# A minibinder at the surface of an SRPBCC family protein

The target, an SRPBCC family protein: MHIEAQTTIARPRSEVFSHLAHAERLPEYVTQFAWVKQVSPGEPARGTQYSYKMARGPAESTFEWTEFEEPSRLAWHGPPAKAGPGSMEPAGSWALSDEGEGTRVTLVMAPKPGGLFKLMAPLMSGSMRKGNARALELLKQQLEGGTNPPS

The starting binder, 66 residues long: SEDESELYIFFLAMFLRALINAEDDDDDDDDGGMSDKSREILELMVEIGRKYGLNVTVEKVLDYFQ

Here is the predicted structure of the unmutated complex.
């Protein structure tokens, strides 16, 4: 699957990257998360690992930053989650580029469905696209609304 | 396991929501309910899940809509 969404944020790339790289903040703009916690030591970097729980749905799982190119690119991957006749392996990326004095943010969700979920994936993509667009809108509002006064 | 069952229910609810949305574009019955075809698909997917040992019912999937 490959679900892409984009927005522009009126903040420097370094600020946007730093916000995204601290994935414990995900529930602030991805409301499907109940919580996200860093479980590896140190500042966020390639290989940093997180534990998380969705507000509704499956129990705890994990993901890792597999790409970490400050201030331009992040990629994540998590283990396949098995559910009887199906499975889902989470993966995706953030890409940041300059747009004027602001940042163009591209979110790609690229989960790998398995078994029965392969048959279901094409129809679910529209719902996932809406979710990605909502997450980007909340991220934009958060960063442009001055969450760190004085900015 | 309970975790597997919850995951299956979660994805089944997401799939059902998408299926119902597609019917609204093409279906002339506007009672806001689920078509007989969508119900049959849901029942089939619930049956498949139960054959794999999951604790899934039609009611549990529908509860995710609320």
């Amino acid at each position: 699957m490959h679900i892409e969404a984009q927005t522009t944020i009126a903040r420097p790339r370094s600020e946007v990257f730093s916000h995204l790289a601290h994935a414990e903040r995900l529930p602030e703009y991805v409301t499907q998360f109940a919580w996200v916690k860093q479980v590896s030591p140190g500042e966020p970097a390639r290989g940093t690992q997180y534990s998380y729980k969705m507000a509704r749905g499956p129990a705890e799982s994990t993901f890792e930053w597999t790409e970490f190119e400050e201030p331009s690119r992040l990629a994540w991957h998590g283990p396949p989650a098995k559910a009887g006749p199906g499975s889902m392996e989470p993966a995706g990326s953030w890409a940041l580029s300059d747009e004027g004095e602001g940042t163009r943010v591209t979110l790609v969700m690229a989960p790998k469905p398995g078994g029965l979920f392969k048959l279901m994936a094409p129809l679910m993509s529209g719902s996932m696209r809406k979710g990605n667009a909502r997450a980007l809108e909340l991220l934009k509002q958060q960063l442009e609304g001055g969450t760190n006064p004085p900015s | 396991s309970e975790d597997e069952s919850e995951l299956y229910i979660f994805f089944l609810a997401m799939f059902l929501r998408a299926l119902i949305n597609a019917e609204d574009d093409d279906d002339d019955d506007d009672d806001g309910g689920m078509s007989d075809k969508s119900r049959e698909i849901l029942e089939l997917m619930v049956e498949i899940g139960r054959k794999y040992g999951l604790n899934v019912t039609v009611e549990k999937v529908l509860d995710y809509f609320q």

The site combines a largely hydrophobic helical patch of the target (Leu116, Phe117, Met120, Leu123, Met124), a strand and loop segment from Ala81 to Met88, and a loop from Arg56 to Ala59. The binder's first helix touches all three. Its second helix lies against target Pro85 and Leu116, and its third meets target Arg56.

The structures, and every verdict on whether binding rises, falls or holds, are computed rather than measured. Each variant carries substitutions in the binder and is compared with the template, the best design so far.

## The first helix and its flanking contacts

Is the Glu4His/Leu19Glu/Leu54His variant worth pursuing for binding?

No, it is predicted to bind far worse. In the template, binder Glu4 hydrogen bonds to the backbone of target Gly84, while binder Leu19 and Leu54 rest on target Leu123 and Gly84, respectively. Making both leucines polar may spoil these contacts, but the variant cannot be placed reliably on the target, so the cause is uncertain.

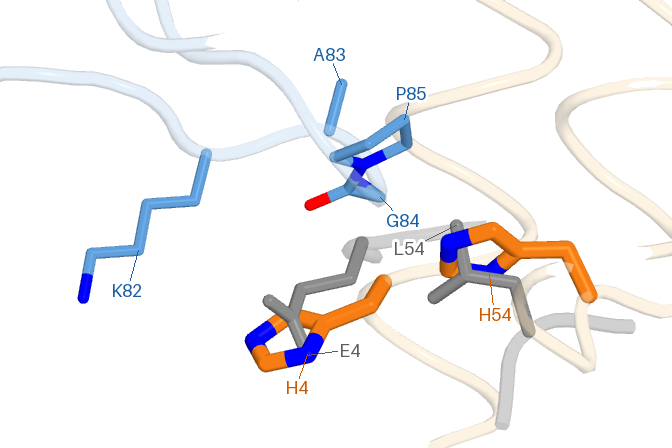
Glu4His/Leu54His near target Lys82 to Pro85, with old side chains in gray, new ones in orange and target residues in blue. The close-ups each come from a single predicted structure, whose polar contacts are dashed; the text goes by what most predictions agree on, which may be fewer bonds.

Does Tyr8Leu/Ile48Met/Tyr52His make this binder stickier to the target?

No, it is modelled as less sticky. Binder Tyr8 spans target Pro85, Leu116 and Phe117, whereas leucine reaches only Phe117. Binder Met48 keeps target Pro85 and adds Leu116, and binder His52 retains its predecessor's partners. Losing the broad ring at position 8 is a plausible cause, though it is not tested alone.

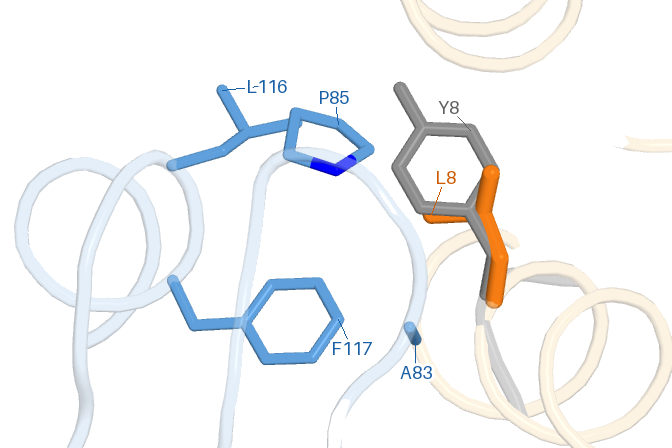
Tyr8Leu beside target Pro85, Leu116 and Phe117.

Does Glu6Leu/Phe11Leu/Tyr64Gln gain or lose affinity compared with the template?

It loses a great deal of predicted affinity. Binder position 6 stays peripheral, and Leu11 meets target Met88, Phe117 and Met124 just as phenylalanine does. Binder Gln64 still hydrogen bonds to target Arg56 but gives up Gly57. These modest shifts hardly explain the drop, although removing two aromatic rings may loosen the fit.

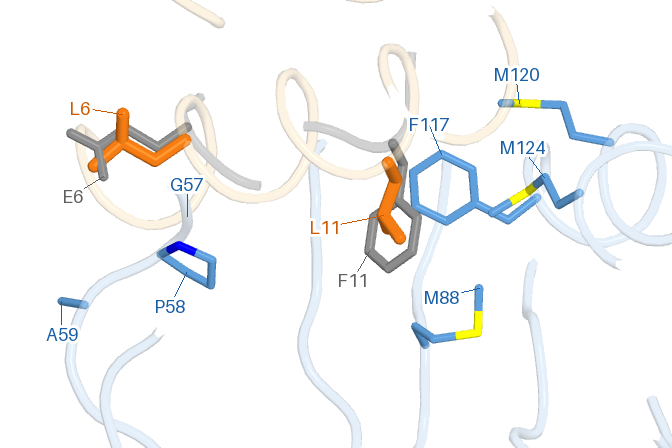
Glu6Leu/Phe11Leu with target Gly57, Pro58, Met88, Phe117 and Met124.

Would Phe10Gln/Phe11Tyr/Ala18Val bind better or worse than the template?

Worse, according to the prediction. Binder Phe10 covers target Gly57 and Pro58, while glutamine only grazes that loop. Binder Tyr11 loses target Met124, which binder Val18 picks up. Uncovering the nonpolar proline ring may be costly, but the three effects cannot be separated.

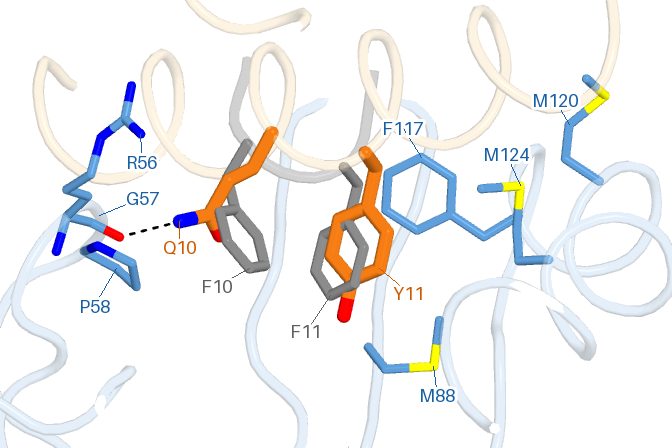
Phe10Gln/Phe11Tyr with target Gly57, Pro58, Met88, Phe117 and Met124.

In which direction does affinity move with Glu4Tyr/Phe10Tyr/Gln66Glu?

Sharply downward, as computed. No dependable bound arrangement emerges. Tyrosine may be too bulky where binder Glu4 fits against target Lys82, Ala83 and Gly84, but the added hydroxyl at binder position 10 could also matter. Binder Gln66 has only a glancing contact with target Arg56 to lose.

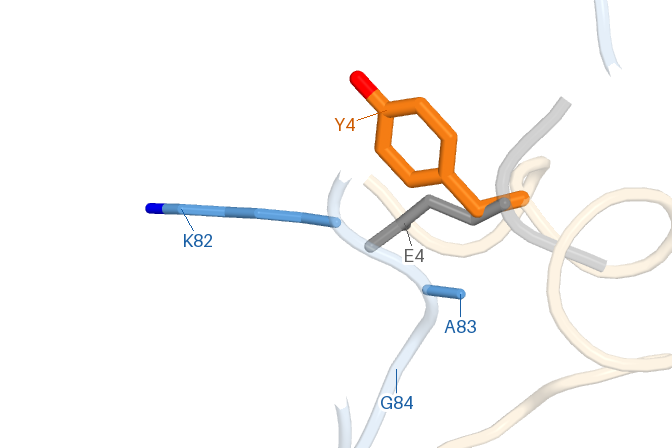
Glu4Tyr beside target Lys82, Ala83 and Gly84.

Is Asp3Trp/Leu7Ala/Tyr8Asp worth pursuing?

No, its predicted binding is far worse, and its position on the target is unresolved. In the template, Asp3 touches target Ala59, and Leu7 nestles among target Pro58, Ala81 and Ala83. Alanine probably leaves a gap there, while aspartate at binder position 8 would bring a charge to a greasy surface. The tryptophan's part is unknown.

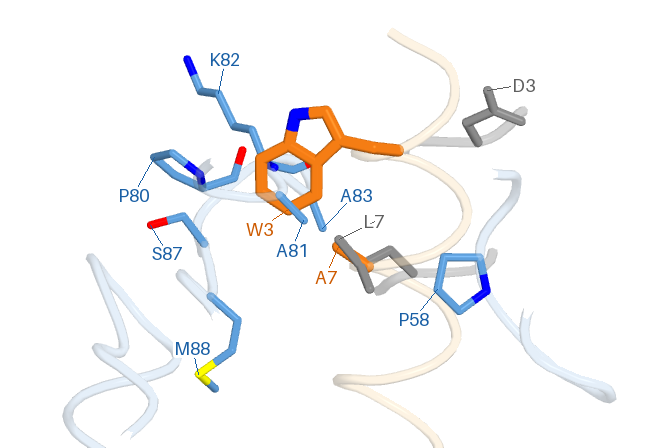
Asp3Trp/Leu7Ala, overlaid on the template's pose, near target Pro58, Ala81 and Ala83.

Does Glu4Gly/Leu19Phe/Tyr64Arg make the binder stickier?

No, it is expected to be less sticky. Binder Gly4 loses the hydrogen bond to target Gly84, and neighbouring binder Asp3 slips off target Ala59. Binder Phe19 keeps target Leu123, while binder Arg64 sets a positive charge beside target Arg56. The lost contacts at the start of the helix may be to blame; this variant cannot show whether the like charges matter.

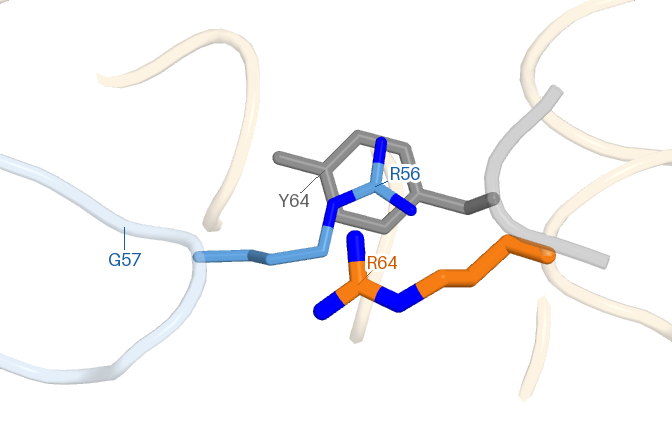
Tyr64Arg beside target Arg56 and Gly57.

## The middle of the first helix and its neighbours

Does Glu4Asp/Leu7Met/Phe11Val gain or lose affinity?

It loses predicted affinity. The shorter binder Asp4 touches target Ala83 but no longer reaches Lys82 or Gly84. Binder Met7 trades target Ala81 for Met88, which the smaller binder Val11 relinquishes, and binder Met45 loses target Met120. This suggests that side chain length matters at positions 4 and 11.

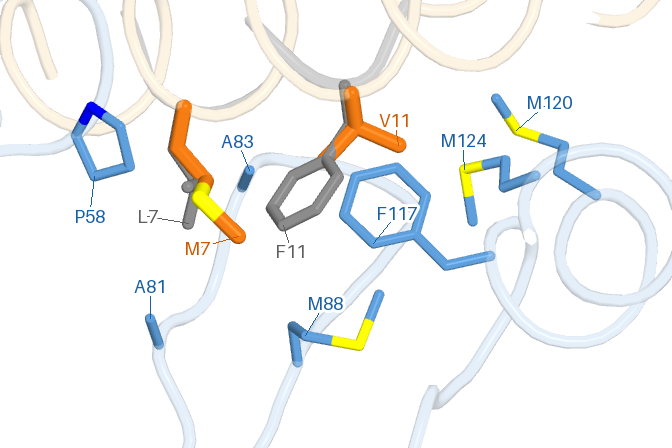
Leu7Met/Phe11Val among target Pro58, Ala81, Met88, Phe117 and Met124.

Would Phe11Met/Phe15Ile/Asp63Pro bind better or worse than the template?

Worse, in the model. Binder positions 11 and 15 keep their hydrophobic partners, and Pro63 preserves the backbone hydrogen bond to target Arg56, so the contacts offer no explanation. Flat rings may fit more snugly, or proline may strain the binder's third helix.

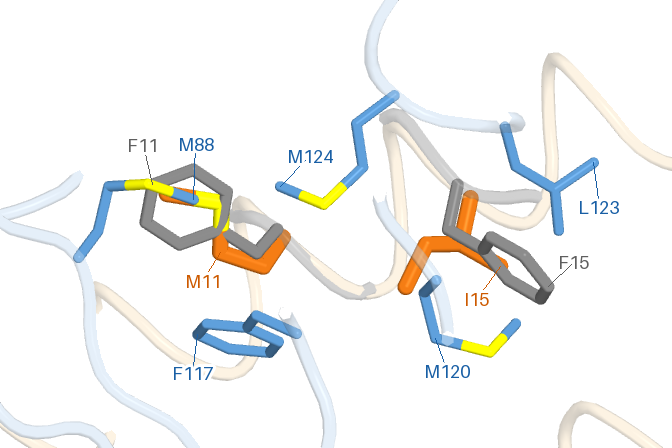
Phe11Met/Phe15Ile against target Met88, Phe117, Met120, Leu123 and Met124.

Which way does affinity move with Glu4Gln/Phe15Ala/Tyr64Phe?

Predicted affinity stays about where it is, and the template is kept. Binder Gln4 reproduces glutamate's contacts, suggesting that the charge is dispensable. Binder Phe64 holds target Arg56 but loses Gly57. Binder Ala15 largely withdraws from target Met120, Leu123 and Met124, a loss perhaps offset by a new backbone hydrogen bond from binder Met14 to target Ser127.

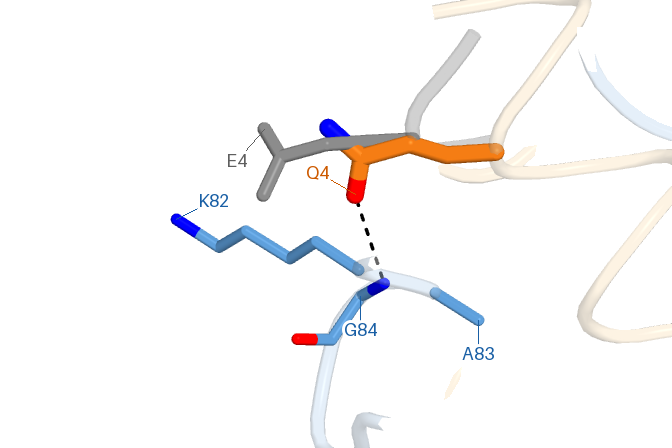
Glu4Gln beside target Lys82, Ala83 and Gly84.

Is Phe15Met/Ala18Ile/Leu19Met worth pursuing for binding?

No, it is computed to bind worse. All three binder positions lose target Leu123, with Ile18 moving onto target Ser127, and binder Met14 also parts from target Met124. A bulky, branched residue at position 18 may push this end of the helix out of place.

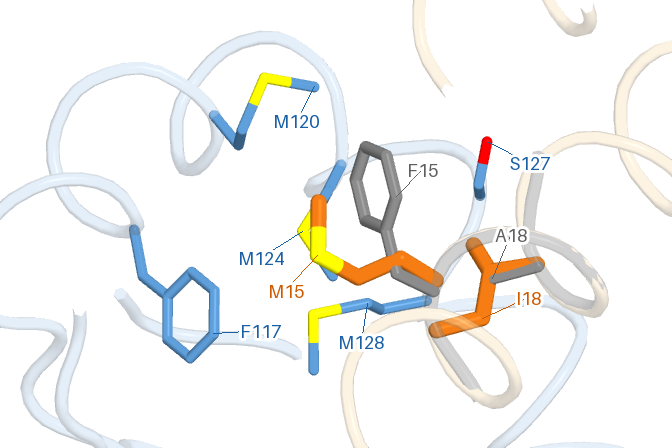
Phe15Met/Ala18Ile near target Met120, Met124 and Ser127, with the template superposed on the variant's pose.

## Along the first helix to the target's helical patch

Does Glu2Pro/Glu4Gln/Met14Leu make the binder stickier?

Yes, it is predicted to be stickier, and it becomes the template. Where binder Met14 touches target Met124, leucine settles against target Ser127 and makes a backbone hydrogen bond to it. Binder Ala18 gains such a bond too, and Gln4 keeps its link to target Gly84. Binder Pro2 makes no lasting contact, though proline often suits the start of a helix. The closer approach to the serine may explain the gain, but no single substitution can be credited.

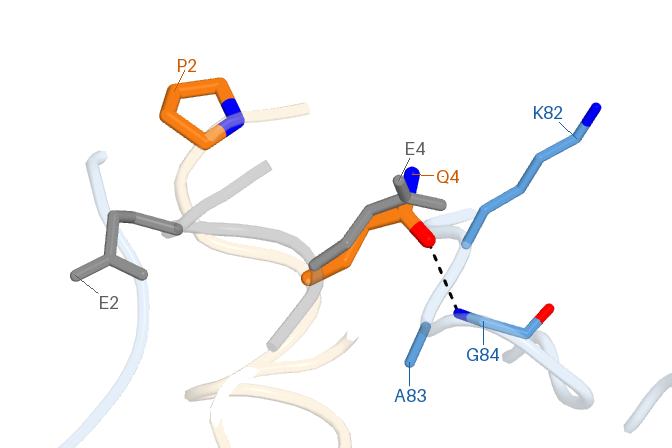
Glu2Pro/Glu4Gln with target Lys82, Ala83 and Gly84.

Does Tyr8Trp/Leu14Phe/Phe15Met gain or lose affinity against this template?

It loses heavily in predicted affinity, with no trustworthy complex to inspect. Larger rings may crowd the places where binder Tyr8 meets target Ala83, Pro85, Leu116 and Phe117, and where binder Leu14 meets target Ser127. The substitution at position 15 also takes a ring away from the target's helical patch.

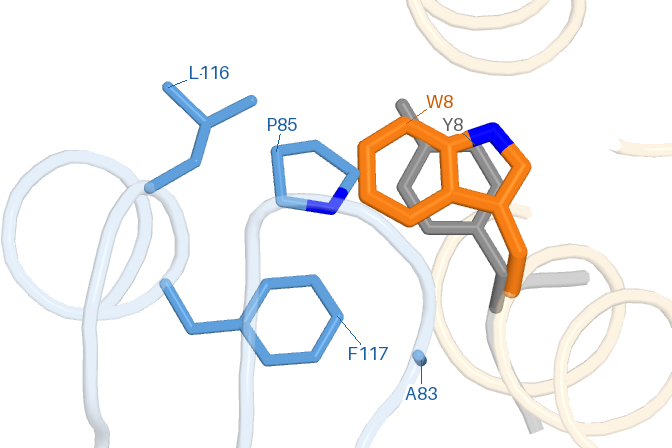
Tyr8Trp among target Ala83, Pro85, Leu116 and Phe117.

Would Glu6Met/Leu7Ile/Leu14Gln bind better or worse than the template?

Neither; it is modelled as about the same and is not carried forward. Binder Met6 stays on target Gly57. Binder Gln14 only brushes target Ser127, both backbone hydrogen bonds to that serine disappear, and binder Phe11 loses target Met124. Other contacts may compensate, as binder Ile7 adds target Lys82 and binder Leu19 regains target Leu123.

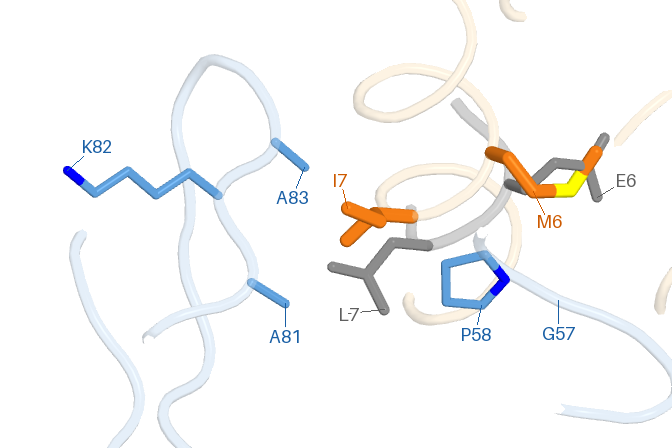
Glu6Met/Leu7Ile near target Gly57, Pro58 and Ala81 to Ala83.

In which direction does affinity move with Phe11Tyr/Ala18Gly/Tyr64Arg?

Upward, as computed, and this variant becomes the template. Binder Tyr11 retains target Met88, Phe117 and Met124. Binder Gly18 gives up target Leu123 but keeps its backbone hydrogen bond to Ser127, and binder Arg64 bonds to the backbone of target Arg56 despite their like charges.

Elsewhere, binder Arg17 and Leu19 gain target Ser127 and Leu123, while binder Tyr8, Leu12 and Phe15 lose target Ala83, Met120 and Met124, respectively. Glycine may let the end of the helix sit closer. Phe11Tyr and Tyr64Arg both occur in earlier variants with weaker predicted binding, so their own contributions remain uncertain.

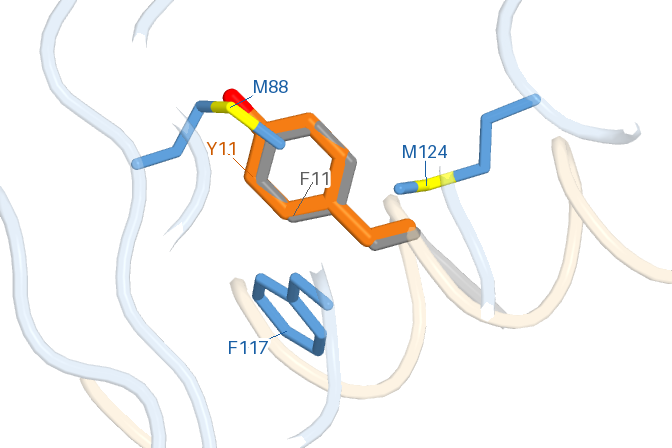
Phe11Tyr against target Met88, Phe117 and Met124.

Is Glu6Ala/Gly18His/Met45Leu worth pursuing?

No, it is predicted to bind far worse, and no reliable placement is found. Binder Gly18 lies within hydrogen bonding distance of target Ser127, where histidine may not fit. Binder Glu6 scarcely meets the target, but altering binder Met45, which rests on target Leu116, could contribute.

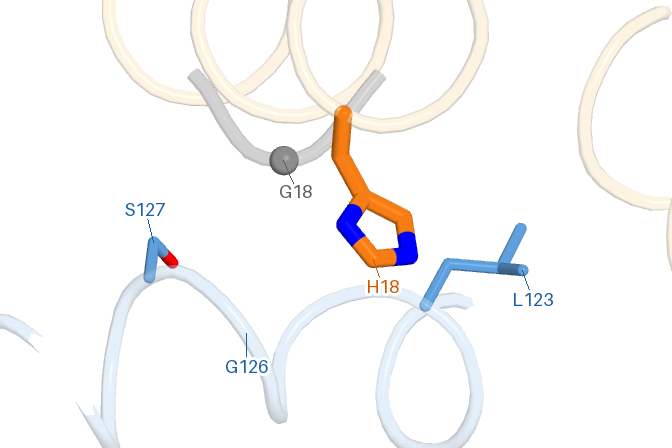
Gly18His beside target Leu123, Gly126 and Ser127.

## The interface as a whole

The best design carries Glu2Pro/Glu4Gln/Phe11Tyr/Met14Leu/Ala18Gly/Tyr64Arg. It is predicted to bind far better than the starting binder, and its interface is modelled with confidence.

Its sequence: SPDQSELYIFYLALFLRGLINAEDDDDDDDDGGMSDKSREILELMVEIGRKYGLNVTVEKVLDRFQ

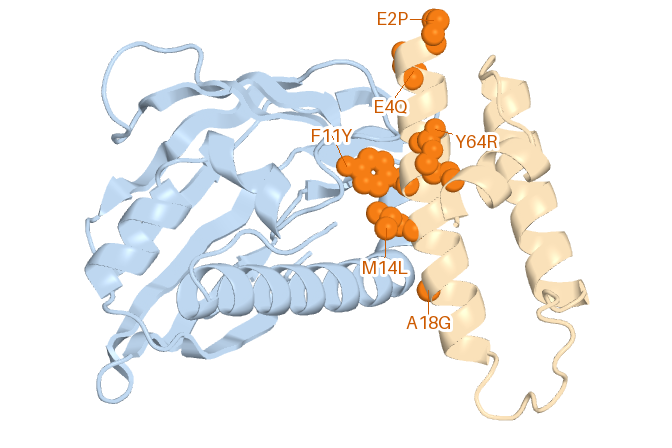
The whole complex, with the target in pale blue, the binder in pale orange and side chains that differ from the start as orange spheres.

What does this target want from a binder?

Because the substitutions come in groups, each preference is an inference. The predictions favor a first helix with a hydrophobic face: leucine or isoleucine at position 7 against target Pro58 and Ala83, tyrosine at 8 across target Pro85, Leu116 and Phe117, and an aromatic ring at 11 among target Met88, Phe117 and Met124. At binder position 4, they favor glutamine or glutamate, long enough to reach the backbone of target Gly84.

Near target Ser127, the favored combination is leucine at binder position 14 and a very small residue at 18. Binder Phe15 and Leu19 cover target Leu123, although alanine at 15 is tolerated in one combination. At the flanks, binder Met45, Ile48, Tyr52 and Leu54 cover the area of target Gly84, Pro85 and Leu116. Binder Asp63 forms a salt bridge with target Arg56, beside which position 64 can hold an aromatic residue or, in a suitable setting, arginine.

The predictions disfavor variants that shorten position 4 or put a ring there, replace Tyr8, remove the ring at 11, or add bulk at 18.